The starting design is a helical minibinder of 86 residues, set against a NUDIX domain-containing protein from Actinomycetota.

The target sequence is MPTSSTCGAGCGNWDAESTEYPDPVPSPHFRAGVILVVARGDGAVMAFERSDVPGAWQLPQGGIDDGETVEEAAWRELREETGLGSDQVSLRSVSGHWTVYELPVEHRRPGRIGQAHRWCYFDVVDGTVAPQPDGVEFAAWAWTDIDELIQRVAPFRRPSYEEMLRGRR

The starting binder is MKKSIEELKKEFKNLDKLFKDWSEEEIREYVRELDNEQLDLLAFFSKKIKNKKLKKTLANILIDVYVENGLSKDRYIPKEIYRGLR

Predicted complex (target, then binder):
């Protein structure tokens, strides 16, 4: 939401008729979040099958909470989505830029049209590391080849996955 | 306490000129000094940037700064920034 000096009526008018500047609320927007790449020594990544769309896979992801850094959000989402912590993985790097995608219309919430993500790359401490998914959001998990994962993700996610899993720096 | 919104509207109409020859770090420091209203204004005008590298750089900086300022459920990243990340 804008500051009080510009949007004094809360969800009101930003001088809409007298300027090019649009009304600020409710405006279409993007949720800021993190996507987690947990890699095994052979390059396979820990991926999860959605419960609601059989055959659709993805990496764990989640929003950045108010006041969190990207790294703090990454560790929190890792624990929440996979049960893993710093004794099982190490954080290797965080992307220097955001990737974005628009959500399909049927997945949008009021005003939210897409997601912006920083990518956070972890390495497992050994090959026996396994997640403990809650079984509600995801029906299954697997160590997945990157090229195979890219083919299994929903089409709207795929350009970001191609960029960040194949062209990753 | 800083420039008025009307002054900034004038400056932000040509962001290619405003940020000409600025480094990424100089742009980031400038953006960090803006309050939320000023950030929203900058994001709005960022869609008009002609230099594609600058547009992408500013889009990333804007998202970084929005996150640093402490996003809540009621504060969202404006759609105009998305154009710079395509």

Every structure and change in binding described here comes from computer prediction, with no laboratory measurement.

The binder's fifth helix lies across the target's Trp98, touching it with Asn60, Ile63, Asp64 and Val67, while Asp64 also forms a salt bridge with the target's Arg118. In the following loop, Ile77 pairs its backbone with that of the target's Phe30. From the sixth helix, Tyr82 rests on the target's Phe30, Val100, Tyr101 and Glu102, and the fourth helix reaches the target around Tyr21. Each variant is made from and compared with the reference, the best design so far.

What happens when the binder's Glu37 goes to Lys, Lys55 to Tyr and Tyr82 to Phe? Predicted binding is about the same, and the reference stays. Neither Lys37 nor Tyr55 settles against the target. In a shifted pose, Phe82 keeps the target's Phe30 and Val100 and trades Tyr101 and Glu102 for Ala116, suggesting that the tyrosine hydroxyl is dispensable.

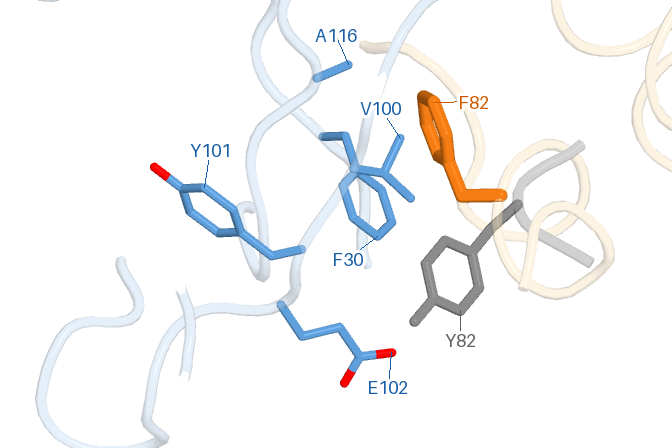
Tyr82 to Phe beside the target's Phe30, Val100 and Ala116, with the old side chain gray, the new one orange and target residues blue. Each close-up shows one of several predicted models, with close polar atoms joined by dashes; a bond that most other predictions lack is treated as absent in the text.

How does the binder fare with Ile5 to Tyr, Glu37 to Arg, Leu41 to Met and Ile77 to Lys? Predicted binding is far weaker, with no reliable placement on the target. Leu41 had touched the target's Tyr21, and Ile77 its Ala32. A charged lysine may suit that nonpolar spot poorly, though no substitution is isolated.

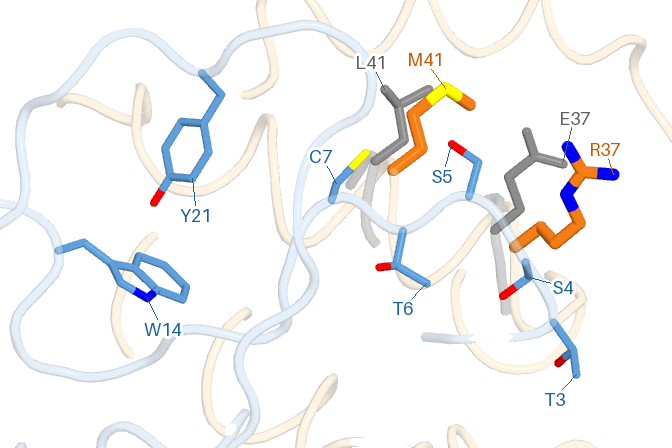
Glu37 to Arg and Leu41 to Met, with the target's Trp14 and Tyr21.

What about Glu37 to Tyr, Gly70 to Lys and Arg75 to Trp? This variant is predicted to bind more weakly. Yet as the binder shifts, Tyr37 meets the target's Tyr21, Lys70 its Asp66 and Gly67, and Trp75 its Phe30, Ala32 and Ala116. These added contacts leave the decline unexplained.

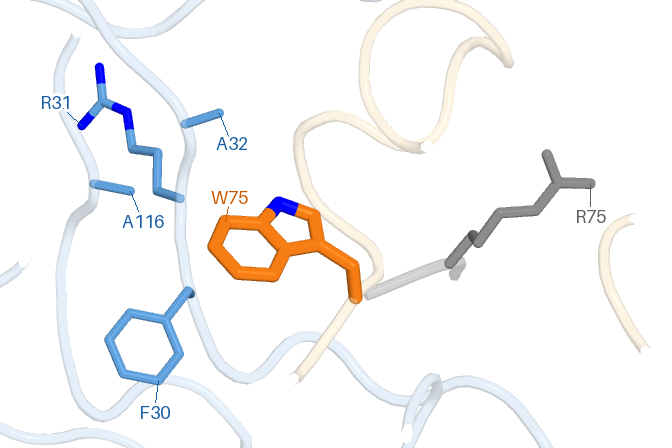
Arg75 to Trp near the target's Phe30, Ala32 and Ala116, with the old binder laid onto the new pose.

What follows from Glu37 to Lys, Val67 to Ala and Ile77 to Ser? Predicted binding becomes much weaker, and the pose is uncertain. Val67 had nestled against the target's Ile64 and Trp98, and Ile77 against its Ala32. Lys37 was tolerated earlier, so shrinking these hydrophobic side chains is the likelier cause.

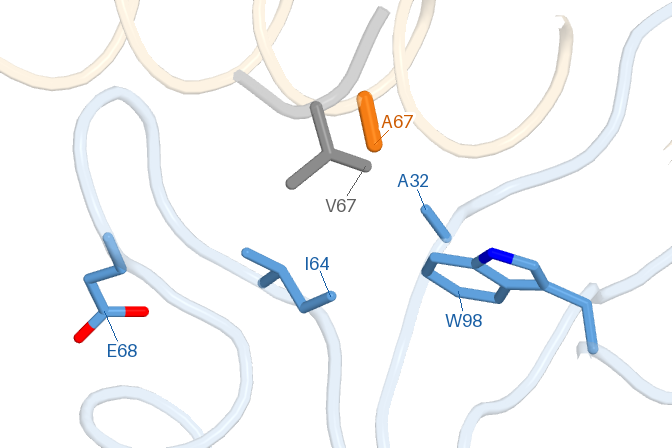
Val67 to Ala near the target's Ile64 and Trp98, with the variant laid onto the reference pose.

Where do Ile5 to Val, Leu71 to Met and Arg86 to Tyr lead? Predicted binding hardly moves, so the reference is kept. Val5 stays clear of the target, and Met71 only grazes its Asp66, as leucine did. Tyr86 gains the target's Val100, but the shifted binder's Leu41 leaves Tyr21, so gains and losses may cancel.

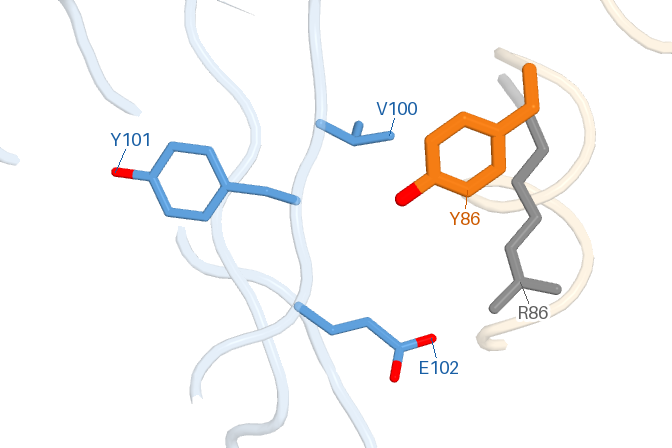
Arg86 to Tyr beside the target's Val100, Tyr101 and Glu102.

What comes of Arg75 to Gly, Tyr82 to Phe and Arg83 to Tyr? Predicted binding is stronger, and all three substitutions enter the new reference. Phe82 keeps the tyrosine's partners, Tyr83 makes no lasting contact, and Gly75 just brushes the target's His29. The pose shifts, and the binder's Ser72 gains a hydrogen bond to the backbone of the target's Ile64. Glycine may let the loop settle differently, but the credit cannot be divided.

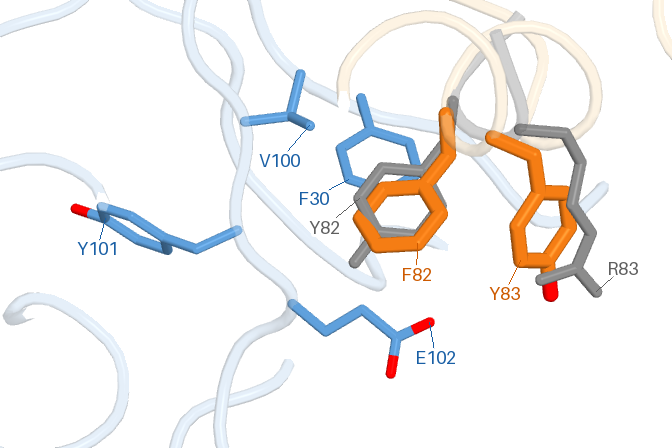
Tyr82 to Phe and Arg83 to Tyr, with the target's Phe30, Val100, Tyr101 and Glu102.

How do Asn60 to Tyr, Leu71 to Asn and Ser72 to Leu compare? They leave predicted binding far weaker. Tyr60 still lies against the target's His97 and Trp98, but loses the hydrogen bond that asparagine's amide made to the Trp98 backbone. Leu72 gives up serine's bonds to the target's Ala32, Ile64 and Asp66, while Asn71 stays peripheral. The lost bond at 60 or the added bulk at 72 could be responsible.

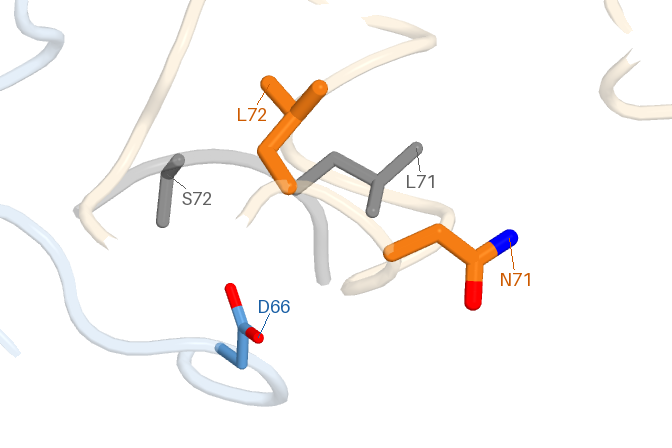
Ser72 to Leu and Leu71 to Asn near the target's Asp66, with the old binder laid onto the new pose.

What is the effect of Gly70 to His, Tyr76 to Thr and Phe82 to Met? Predicted binding is essentially level, and the reference stands. His70 lies against the target's Asp66 and hydrogen-bonds to its Gly67 backbone, while Thr76 loses most of the contact with its His29. Met82 covers only the target's Phe30 and Val100, hinting that these are the main partners at this position.

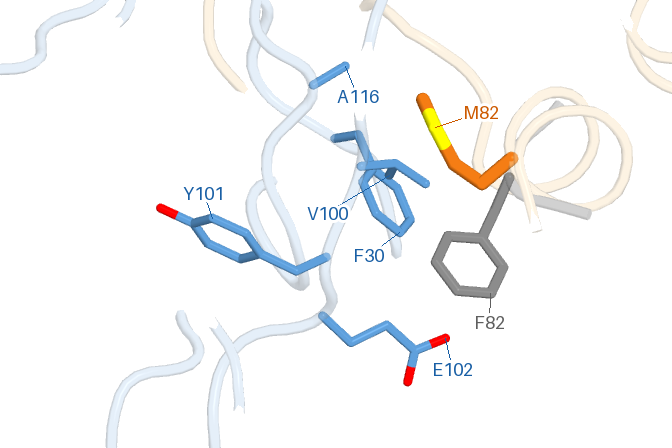
Phe82 to Met with the target's Phe30, Val100, Tyr101 and Glu102.

Suppose Asn60 goes to Phe, Asp64 to Glu, Asp74 to Phe and Leu85 to Lys: what then? Much weaker binding is predicted. Phe60 cannot make asparagine's hydrogen bond, and Glu64, despite keeping the charge, loses the bonds to the target's Trp98 and Arg118, perhaps because it is too long. Phe74 reaches the target's Phe30 and Ala32, and Lys85 swaps packing on its Val100 for a salt bridge with Glu102, but these evidently do not compensate.

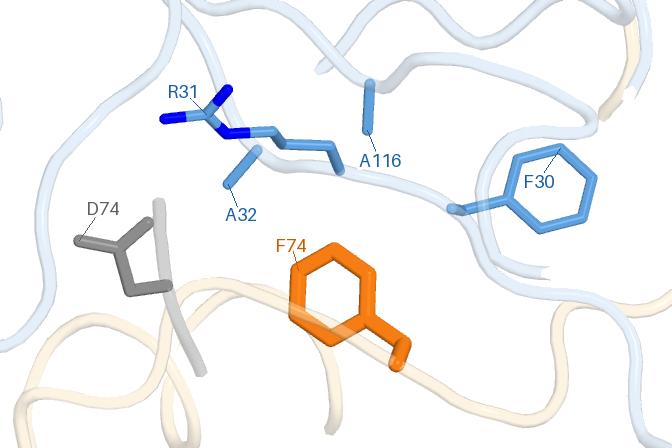
Asp74 to Phe near the target's Phe30 and Ala32, with the old binder laid onto the new pose.

And Val67 to Ala, Leu71 to Val, Lys73 to Leu and Pro78 to Asn? Predicted binding is far weaker, and no dependable pose emerges. Alanine again offers less surface to the target's Trp98, and leucine cannot reproduce Lys73's salt bridge with its Asp65. Pro78 touched the target only lightly but may have stiffened the loop.

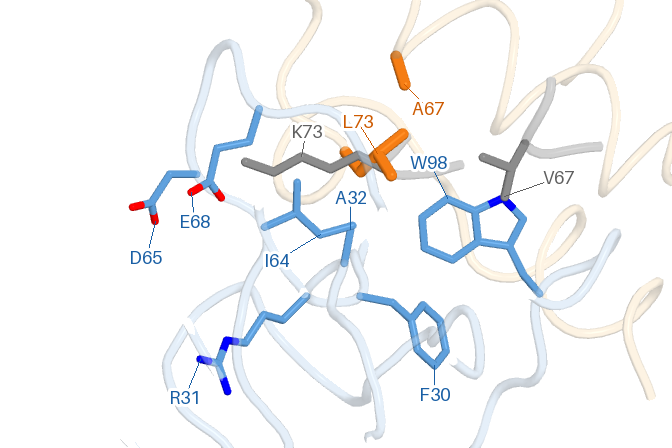
Lys73 to Leu and Val67 to Ala, with the target's Ile64, Asp65 and Trp98.

What do Asp64 to Pro, Leu71 to Asn and Phe82 to Pro bring? The prediction is for far weaker binding, without a trustworthy pose. The prolines remove the carboxylate facing the target's Arg118 and the ring resting on its Phe30. Both also fall in helices, which proline tends to disrupt.

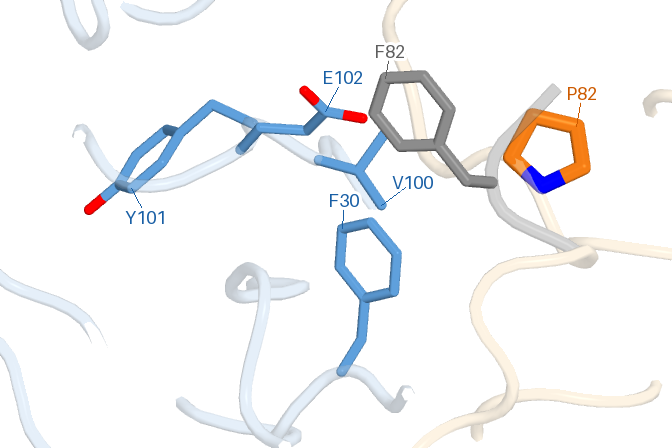
Phe82 to Pro near the target's Phe30 and Val100, with the variant laid onto the reference pose.

How does the loop respond to Gly70 to Gln, Lys73 to Met, Gly75 to Lys and Tyr76 to Phe? Predicted binding weakens sharply. Phe76 keeps the target's His29 and Gln70 only skims its Asp66, but Met73 loses the salt bridge to Asp65 and the backbone bond to Ile64. Lys75 now meets the target's Ala32 and Ile64, so the loop seems to have settled in a less favorable position.

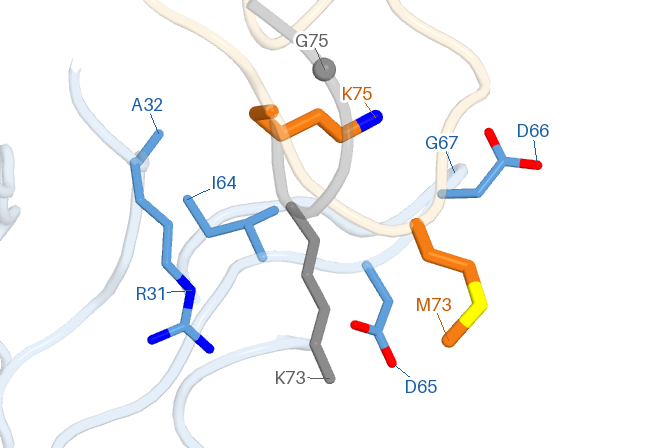
Gly75 to Lys and Lys73 to Met, with the target's Ala32, Ile64 and Asp65.

What results from Asp64 to Val, Val67 to Ala, Lys73 to Glu and Pro78 to Asn? Predicted binding is much weaker, and the binder cannot be placed with confidence. Val64 and Ala67 plausibly loosen the hold on the target's Trp98, while Glu73 would bring a negative charge toward its Asp65.

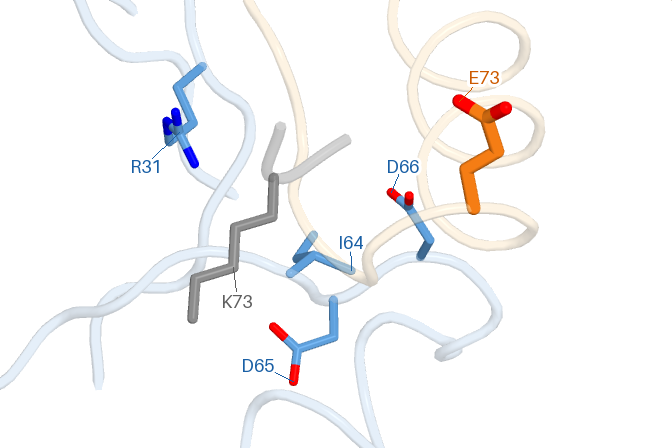
Lys73 to Glu near the target's Asp65 and Asp66, with the variant laid onto the reference pose.

Where does the binder stand with Asp64 to Ala, Asp74 to Glu and Phe82 to His? Its predicted binding is far weaker and its pose unresolved. Asp74 was marginal to the interface. More likely, the cost comes from alanine's inability to pair with the target's Arg118, or from a more polar ring facing its Phe30 and Val100.

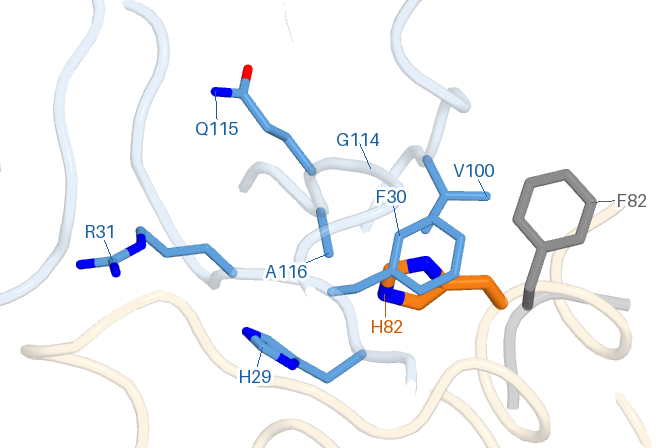
Phe82 to His near the target's Phe30 and Val100, with the variant laid onto the reference pose.

What happens with Trp22 to Lys, Gly70 to Tyr, Ser72 to Gly and Lys79 to Ala? Stronger binding is predicted, and all four are carried forward. Tyr70 lies on the target's Asp66 and Gly67, and Ala79 keeps its Pro28 and Ile113 while adding a backbone bond to Pro28. The binder's Ile63 and Ile81 now reach the target's Phe30, and Lys22 stays outside the interface. Gly72 sheds serine's contacts, so their loss alone probably does not explain the Leu72 variant. No single substitution can claim the gain.

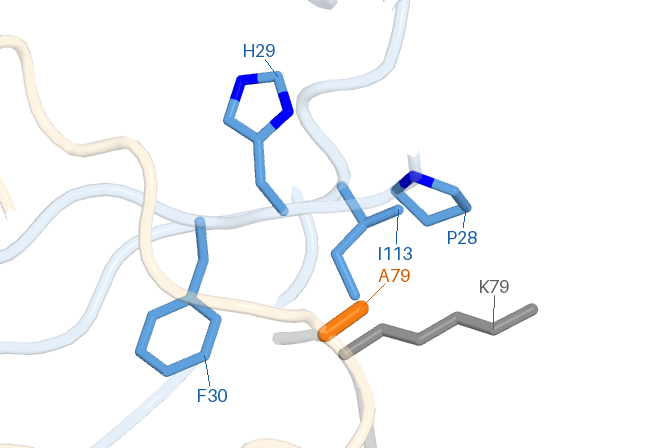
Lys79 to Ala beside the target's Pro28, Phe30 and Ile113.

This variant is the best overall, with a confidently modelled interface and predicted binding far stronger than at the start.

Its sequence is MKKSIEELKKEFKNLDKLFKDKSEEEIREYVRELDNEQLDLLAFFSKKIKNKKLKKTLANILIDVYVENYLGKDGYIPAEIFYGLR

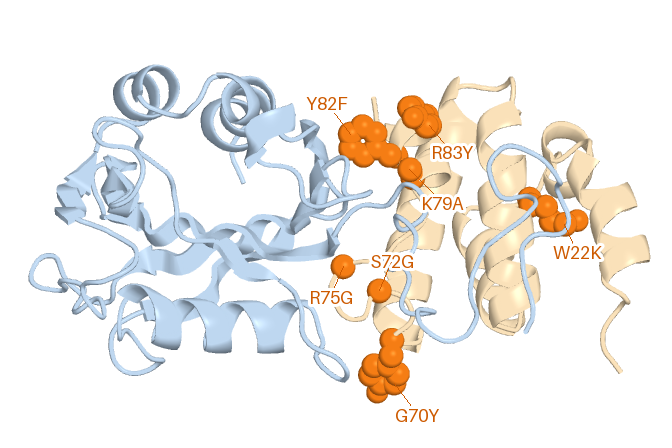
The final complex, with the target pale blue, the binder pale orange and side chains that differ from the start as orange spheres.

The predictions favor a binder that holds the target's Trp98 and Phe30. Around Trp98, they favor Asn60 for its bond to the target backbone, Asp64 for its reach to Trp98 and Arg118, and hydrophobic Ile63 and Val67. Around the target's Phe30 and Val100, they favor Ile77, Ile81, Leu85 and a large, mostly nonpolar residue at 82, whether Phe, Tyr or Met. The best loop combines Tyr70 with glycines at 72 and 75, followed by a small Ala79 against the target's Pro28.

Although substitutions were always tested in groups, the predictions argue against aromatic rings at 60, replacing Asp64, shrinking Val67, polar residues at 77 and prolines within the contacting helices. They also favor keeping Lys73, though it is not among the final design's main contacts. Extra contacts at the edges do not reliably strengthen predicted binding, and they never make up for a disturbed hold on Trp98.